# A nanobody against a CDGSH iron-sulfur domain

The binder covers a patch of short strands and adjoining loops on a CDGSH iron-sulfur domain-containing protein from Sphingobacteriaceae. That surface mixes charged side chains, a few hydrophobic ones and exposed backbone.

Target: MTKTKLTINENGSLRVEGEFEIVDKNGTPYGLDGRTVVSICRCGLSSKKPFCDGSHKGHFEHEAIAFDLPPKK

Starting nanobody: QVQLVESGGGLVQPGGSLRLSCAASGFILNISVMAWFRQAPGKEREGVSWLNVDGGRTTYVDSVKDRFTISRHNANNTVYLQMNMLKPEDTAIYYCAAVDVLKVLDGNDEYSYWGQGTQVTVSS

The predicted pose of the binder on its target:
């Protein structure tokens, strides 16, 4: 099975590609209309939350350099 | 199909003003951000100003803050960059760029459309 890939874009969105479901606070799925790739807002400015609409451009800064989480207890 | 065409560039003396225009055609209702970039000879292209279409929020790179103003007129699908107190350091090719919401929703958050550029030269 191919893993679902989440890519943290520098200064930008969270790109999700693969097989996934996105649900609201009640567990109801958002309609993806067959999309296997979406962008998720990280900046808080999108008018189409949780999806990115590009509003991060010029406002949001993050280098998106990977690091290891501490060991799980 | 969205097409972006810049105009209004030219030669101006230091301290002068220019107003750049970016005419956008096609599906303008799907554009979330309009932006101006510039590229000086031998340098990387840099962002200058951004306008969020929804709500009208604007942002500027520090070097042009209080000198440049980005604006938009919905009725004529045109974005402007008013450039005041121009300096030799502002000499560059200026590009208009736009972000297509539909492409972003499909996972592509790069700038979707670029203009051909307009030359701005600030010298005596």
């Amino acid at each position: 099975m191919t893993k679902t890939k989440l890519t943290i874009n520098e200064n930008g969105s969270l790109r999700v590609e693969g097989e996934f479901e996105i649900v609201d606070k009640n567990g109801t799925p958002y309609g993806l209309d067959g999309r296997t790739v979406v962008s998720i807002c990280r900046c808080g400015l999108s008018s189409k939350k949780p999806f990115c609409d590009g509003s991060h451009k010029g406002h949001f800064e993050h280098e998106a350099i990977a690091f290891d989480l501490p060991p799980k207890k | 199909q969205v097409q972006l065409v810049e105009s209004g560039g030219g030669l101006v003396q230091p301290g002068g003003s220019l107003r750049l225009s970016c005419a956008a055609s096609g599906f303008i209702l799907n554009i979330s951000v309009m932006a101006w970039f510039r590229q000086a000879p031998g340098k990387e292209r840099e962002g200058v100003s951004w306008l969020n279409v929804d709500g009208g929020r604007t942002t500027y790179v520090d070097s042009v803050k209080d000198r440049f103003t980005i604006s938009r007129h919905n009725a004529n699908n045109t974005v402007y960059l008013q450039m005041n107190m121009l300096k030799p350091e502002d000499t560059a090719i200026y590009y208009c760029a736009a972000v297509d919401v539909l492409k972003v929703l499909d996972g592509n958050d790069e700038y979707s459309y670029w203009g051909q550029g307009t030359q701005v030269t600030v010298s005596s």

Numbering is sequential along each chain, with no antibody scheme. All structures and binding effects here are computed, not measured. Each step makes substitutions in the binder, starting from the running best.

## Around the three binding loops

Q: How do lysine in place of Ser32, tyrosine in place of Asn108 and glutamine in place of Tyr111 change binding?

A: They erode predicted binding severely. Ser32 hydrogen-bonds to the backbone of target Asp53, Asn108 grazes target Ser39, and Tyr111 rests on target Lys57. The variant has no reliable pose, so the cause stays open.

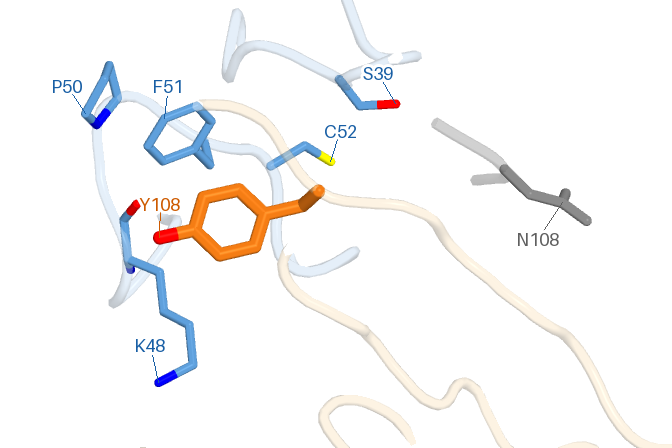
Tyrosine in place of Asn108, overlaid on the earlier pose near target Ser39 and Phe51, with the old side chain gray, the new orange and the target blue. In every panel, a dashed line is a polar contact in that particular model; the text follows the consensus of the predictions, so the two can differ.

Q: Is a variant with arginine in place of Ser32, serine in place of Val33, valine in place of Asp54 and serine in place of Asp109 affinity-enhancing, affinity-reducing or neutral?

A: Affinity-reducing, as modelled. The original residues hydrogen-bond to target Asp53 (Ser32), Ser47 (Asp54), and Ser13 and Lys57 (Asp109). No dependable pose shows which bonds survive.

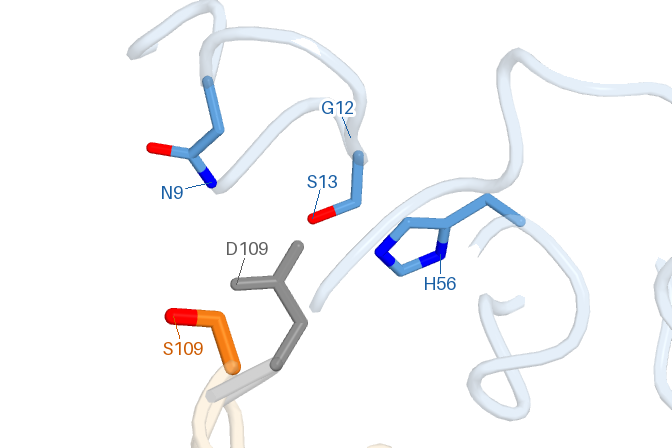
Serine in place of Asp109, with target Asn9, Ser13 and His56.

Q: Does asparagine in place of Asp54 hurt binding?

A: No, predicted binding is essentially unchanged. The hydrogen bond to target Ser47 fades to a light touch, suggesting that neither bond nor charge is essential. Asp54 stays.

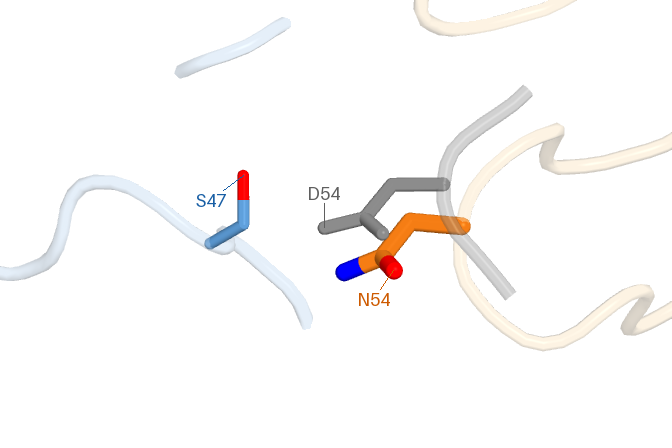
Asparagine in place of Asp54, with target Ser47.

Q: Would skipping proline in place of Val33 mean missing a better binder?

A: No, it is expected to bind about the same. Proline settles against target Gly54, which valine only brushes. Binder Asp109 gains a salt bridge to target Lys57, but hydrogen bonds to target Asp53 and Ser13 disappear, perhaps an even trade. Val33 stays.

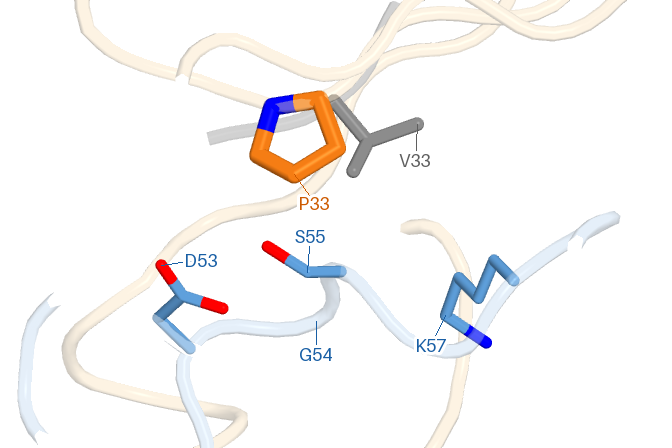
Proline in place of Val33, with target Gly54, Ser55 and Lys57.

## CDR3 and the target's charged residues

Q: Tyrosine in place of Glu110: keep or toss?

A: Toss; predicted binding worsens. Glu110 only skims target Lys57, and the variant cannot be placed confidently. Negative charge near that lysine may help, though the contacts do not establish it.

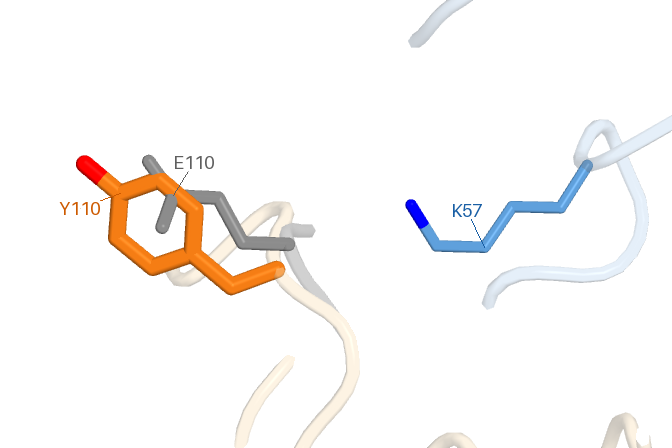
Tyrosine in place of Glu110, with target Lys57.

Q: How does glutamate in place of Asp106 change binding?

A: It leaves computed binding about as is. The longer acid preserves the salt bridge to target Arg35 and adds packing there, while binder Gly107 loses its bond to target Arg15. Either acid seems to suit Arg35, and Asp106 stays.

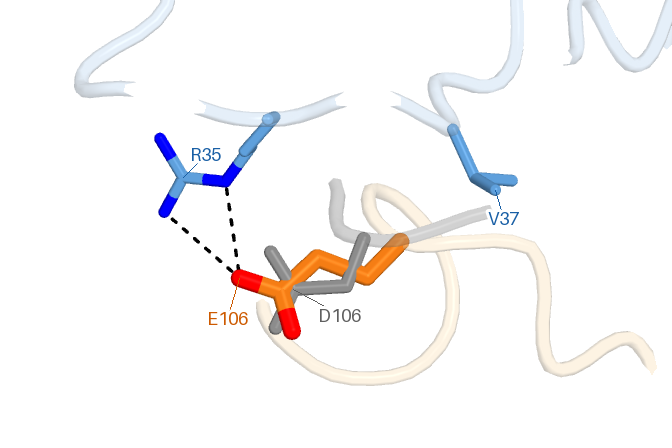
Glutamate in place of Asp106, with target Arg35 and Val37.

Q: Is alanine in place of Val101 enhancing, reducing or neutral?

A: Affinity-enhancing, by prediction. Alanine gives up target Lys48 but still touches target Asp53. Binder Asp109 lets go of target Ser13, while Val104 gains packing on target Gly54 and Leu105 bonds backbone to backbone with target Ser39. A smaller side chain may let CDR3 settle, although those same shifts accompany the neutral glutamate step. This becomes the running best.

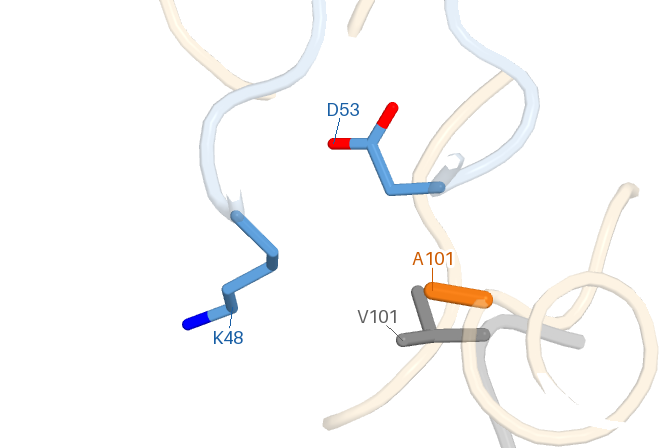
Alanine in place of Val101, with target Lys48 and Asp53.

Q: Does arginine in place of Leu105 hurt binding?

A: No, modelled binding hardly moves. Arginine retains the backbone bond to target Ser39 and the packing on target Phe51, which may explain why its positive charge is tolerated near target Arg35. The running best keeps Leu105.

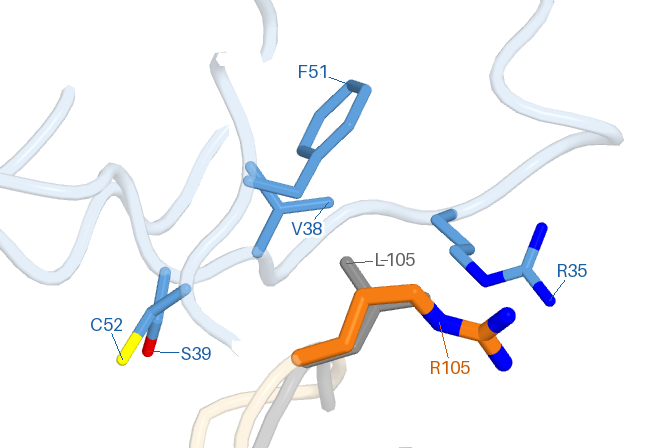
Arginine in place of Leu105, with target Arg35, Ser39 and Phe51.

## CDR2 and the neighbouring loops

Q: Would passing over arginine in place of Asp54, leucine in place of Gly55 and methionine in place of Arg57 mean missing a better binder?

A: Yes, keep them; predicted binding is better. Arg54 trades the hydrogen bond with target Ser47 for one to the backbone of target Leu45. Leu55 adds packing on Leu45, and Met57 maintains contact with it and target His59. Covering that leucine with hydrophobic side chains plausibly helps, but no substitution is isolated. This is the new running best.

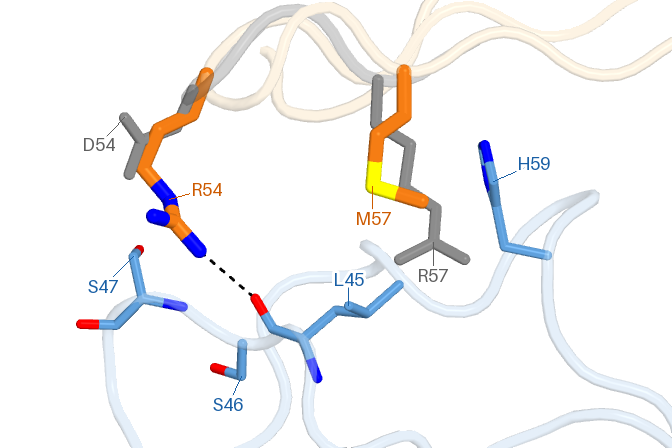
Methionine in place of Arg57 and arginine in place of Asp54, with target Leu45, Ser47 and His59.

Q: Serine in place of Leu29, valine in place of Met34, tyrosine in place of Thr59 and arginine in place of Leu105: keep or toss?

A: Keep; computed binding improves. Tyr59 gives up threonine's hydrogen bond to the backbone of target Gly58 but still lies against Gly58 and His59. Arg105 behaves as in its earlier neutral step, and positions 29 and 34 make no lasting target contact. The contacts leave the gain unexplained; all four enter the running best.

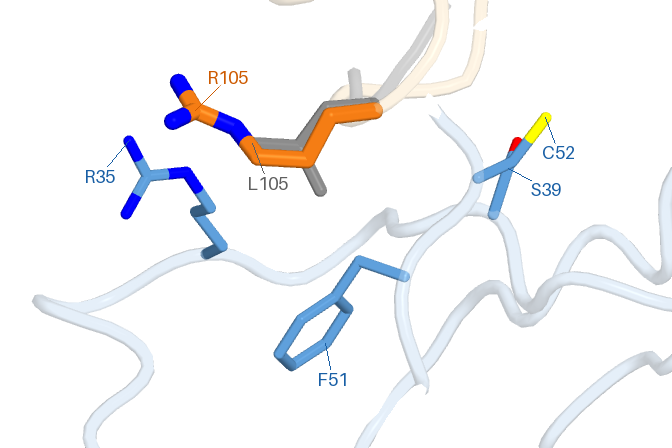
Arginine in place of Leu105, with target Arg35, Ser39 and Phe51.

Q: How do tyrosine in place of Arg54, phenylalanine in place of Gly107 and valine in place of Asp109 change binding?

A: They erode predicted binding sharply, leaving no trustworthy pose. Gly107's backbone bonds to target Arg15, where a ring may not fit. Valine cannot reproduce Asp109's salt bridge to target Lys57 or its hydrogen bond to target His56. Any of the substitutions could contribute.

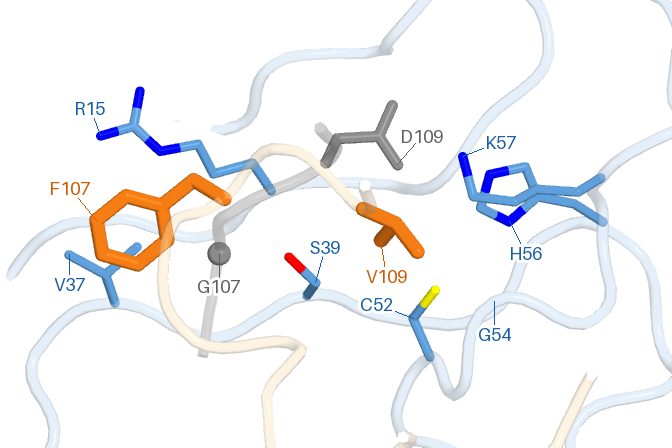
Valine in place of Asp109 and phenylalanine in place of Gly107, with target Arg15, His56 and Lys57.

Q: Are histidine in place of Ser32, leucine in place of Asn52 and asparagine in place of Tyr59 together enhancing, reducing or neutral?

A: Strongly affinity-reducing in the model. His32 bonds to target Ser47 and Asp53, and Asn59 to the backbone of target Gly58. Leu52 replaces a hydrogen bond to target Ser55 with packing. Losing that bond or the tyrosine ring may cost something, but the contacts do not explain so large a fall.

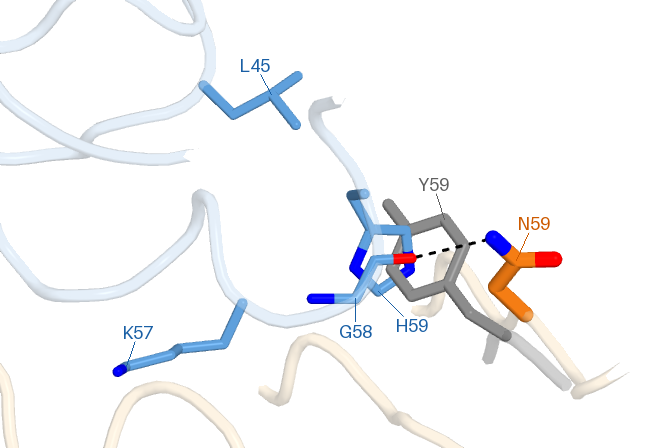
Asparagine in place of Tyr59, with target Gly58 and His59.

Q: Do tyrosine in place of Val33, histidine in place of Arg54, leucine in place of Tyr59 and tyrosine in place of Gly107 hurt binding?

A: Yes, predicted binding suffers badly, and no credible pose emerges. Large rings replace Val33, beside target Lys57, and Gly107, beside target Arg15. Crowding is plausible, but the four substitutions cannot be separated.

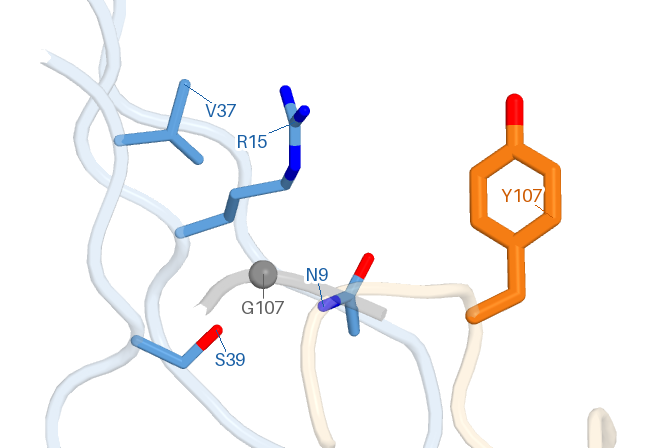
Tyrosine in place of Gly107, overlaid on the earlier pose with target Arg15, Val37 and Ser39.

## The target's Ser47 and Lys57

Q: Would leaving out phenylalanine in place of Arg54 mean missing a better binder?

A: No, expected binding is about the same. The bond to target Leu45 goes, and the ring only grazes target Ser47 and Asp53. That bond appears dispensable. Arg54 stays.

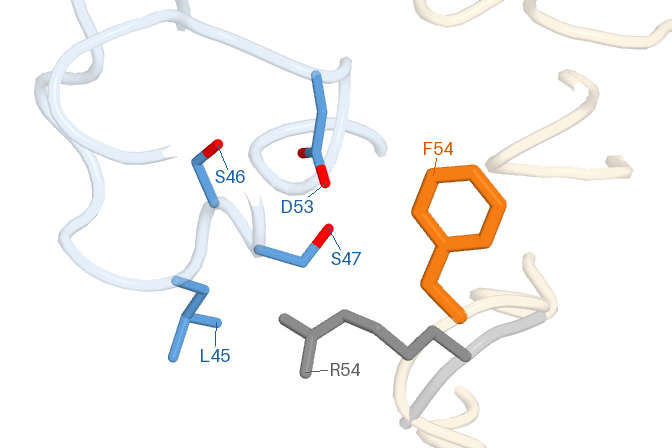
Phenylalanine in place of Arg54, with target Leu45, Ser47 and Asp53.

Q: Lysine in place of Arg54: keep or toss?

A: Either; predicted binding is about level. Lysine loses both target Leu45 and Ser47, again suggesting that this position contributes little. The running best retains arginine.

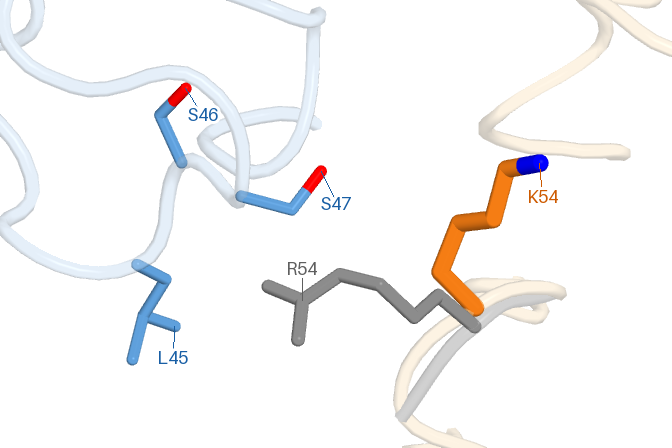
Lysine in place of Arg54, with target Leu45, Ser46 and Ser47.

Q: How does arginine in place of Tyr111 change binding?

A: It erodes modelled binding. Tyrosine rests on target Lys57, whereas arginine finds no stable contact. Binder Val33 and Asp109 also lose their packing and salt bridge with that lysine. An aromatic face probably suits it better than another positive charge, and Tyr111 stays.

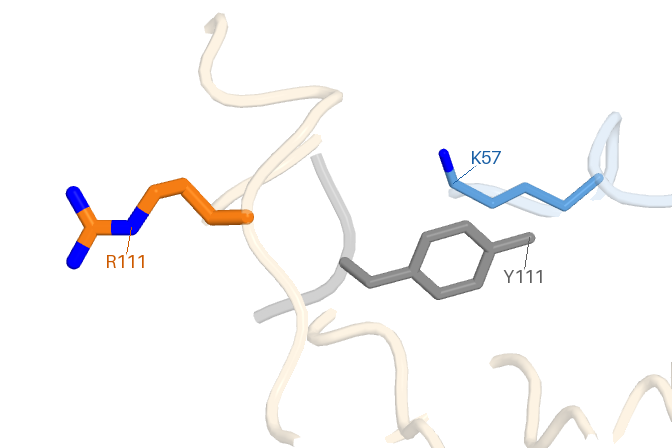
Arginine in place of Tyr111, with target Lys57.

## The whole interface

The best design carries Ser29, Val34, Arg54, Leu55, Met57, Tyr59, Ala101 and Arg105. It is predicted to bind far better than the start, with a confidently modelled interface.

Final nanobody: QVQLVESGGGLVQPGGSLRLSCAASGFISNISVVAWFRQAPGKEREGVSWLNVRLGMTYYVDSVKDRFTISRHNANNTVYLQMNMLKPEDTAIYYCAAVDALKVRDGNDEYSYWGQGTQVTVSS

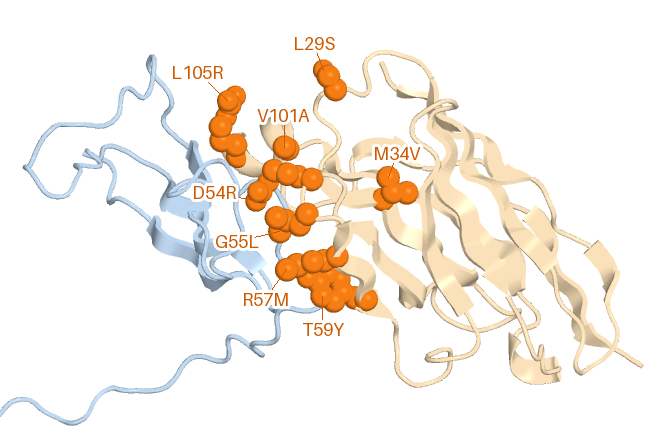
The final complex, target pale blue and binder pale orange, with side chains that differ from the start as orange spheres.

Q: What does this target want from a binder?

A: The predictions favor surrounding target Lys57 with aromatic and aliphatic side chains (binder Trp50, Tyr111, Val33 and Val99) and an acid at 109. They favor a small residue at binder 101 beside target Asp53, an acid at 106 facing target Arg35, and CDR3 backbone bonds to target Ser39 and Arg15. Binder 105 can cover target Phe51 with leucine or arginine, and 54 accepts varied chemistry.

Evidence from grouped substitutions is less certain. It supports hydrophobic CDR2 residues near target Leu45, tyrosine at binder 59, and retaining the hydrogen-bonding Ser32 and Asn52, while arguing against bulky rings at 107 or removing the acid at 109. Single substitutions argue against tyrosine at 110 and arginine at 111, both beside target Lys57.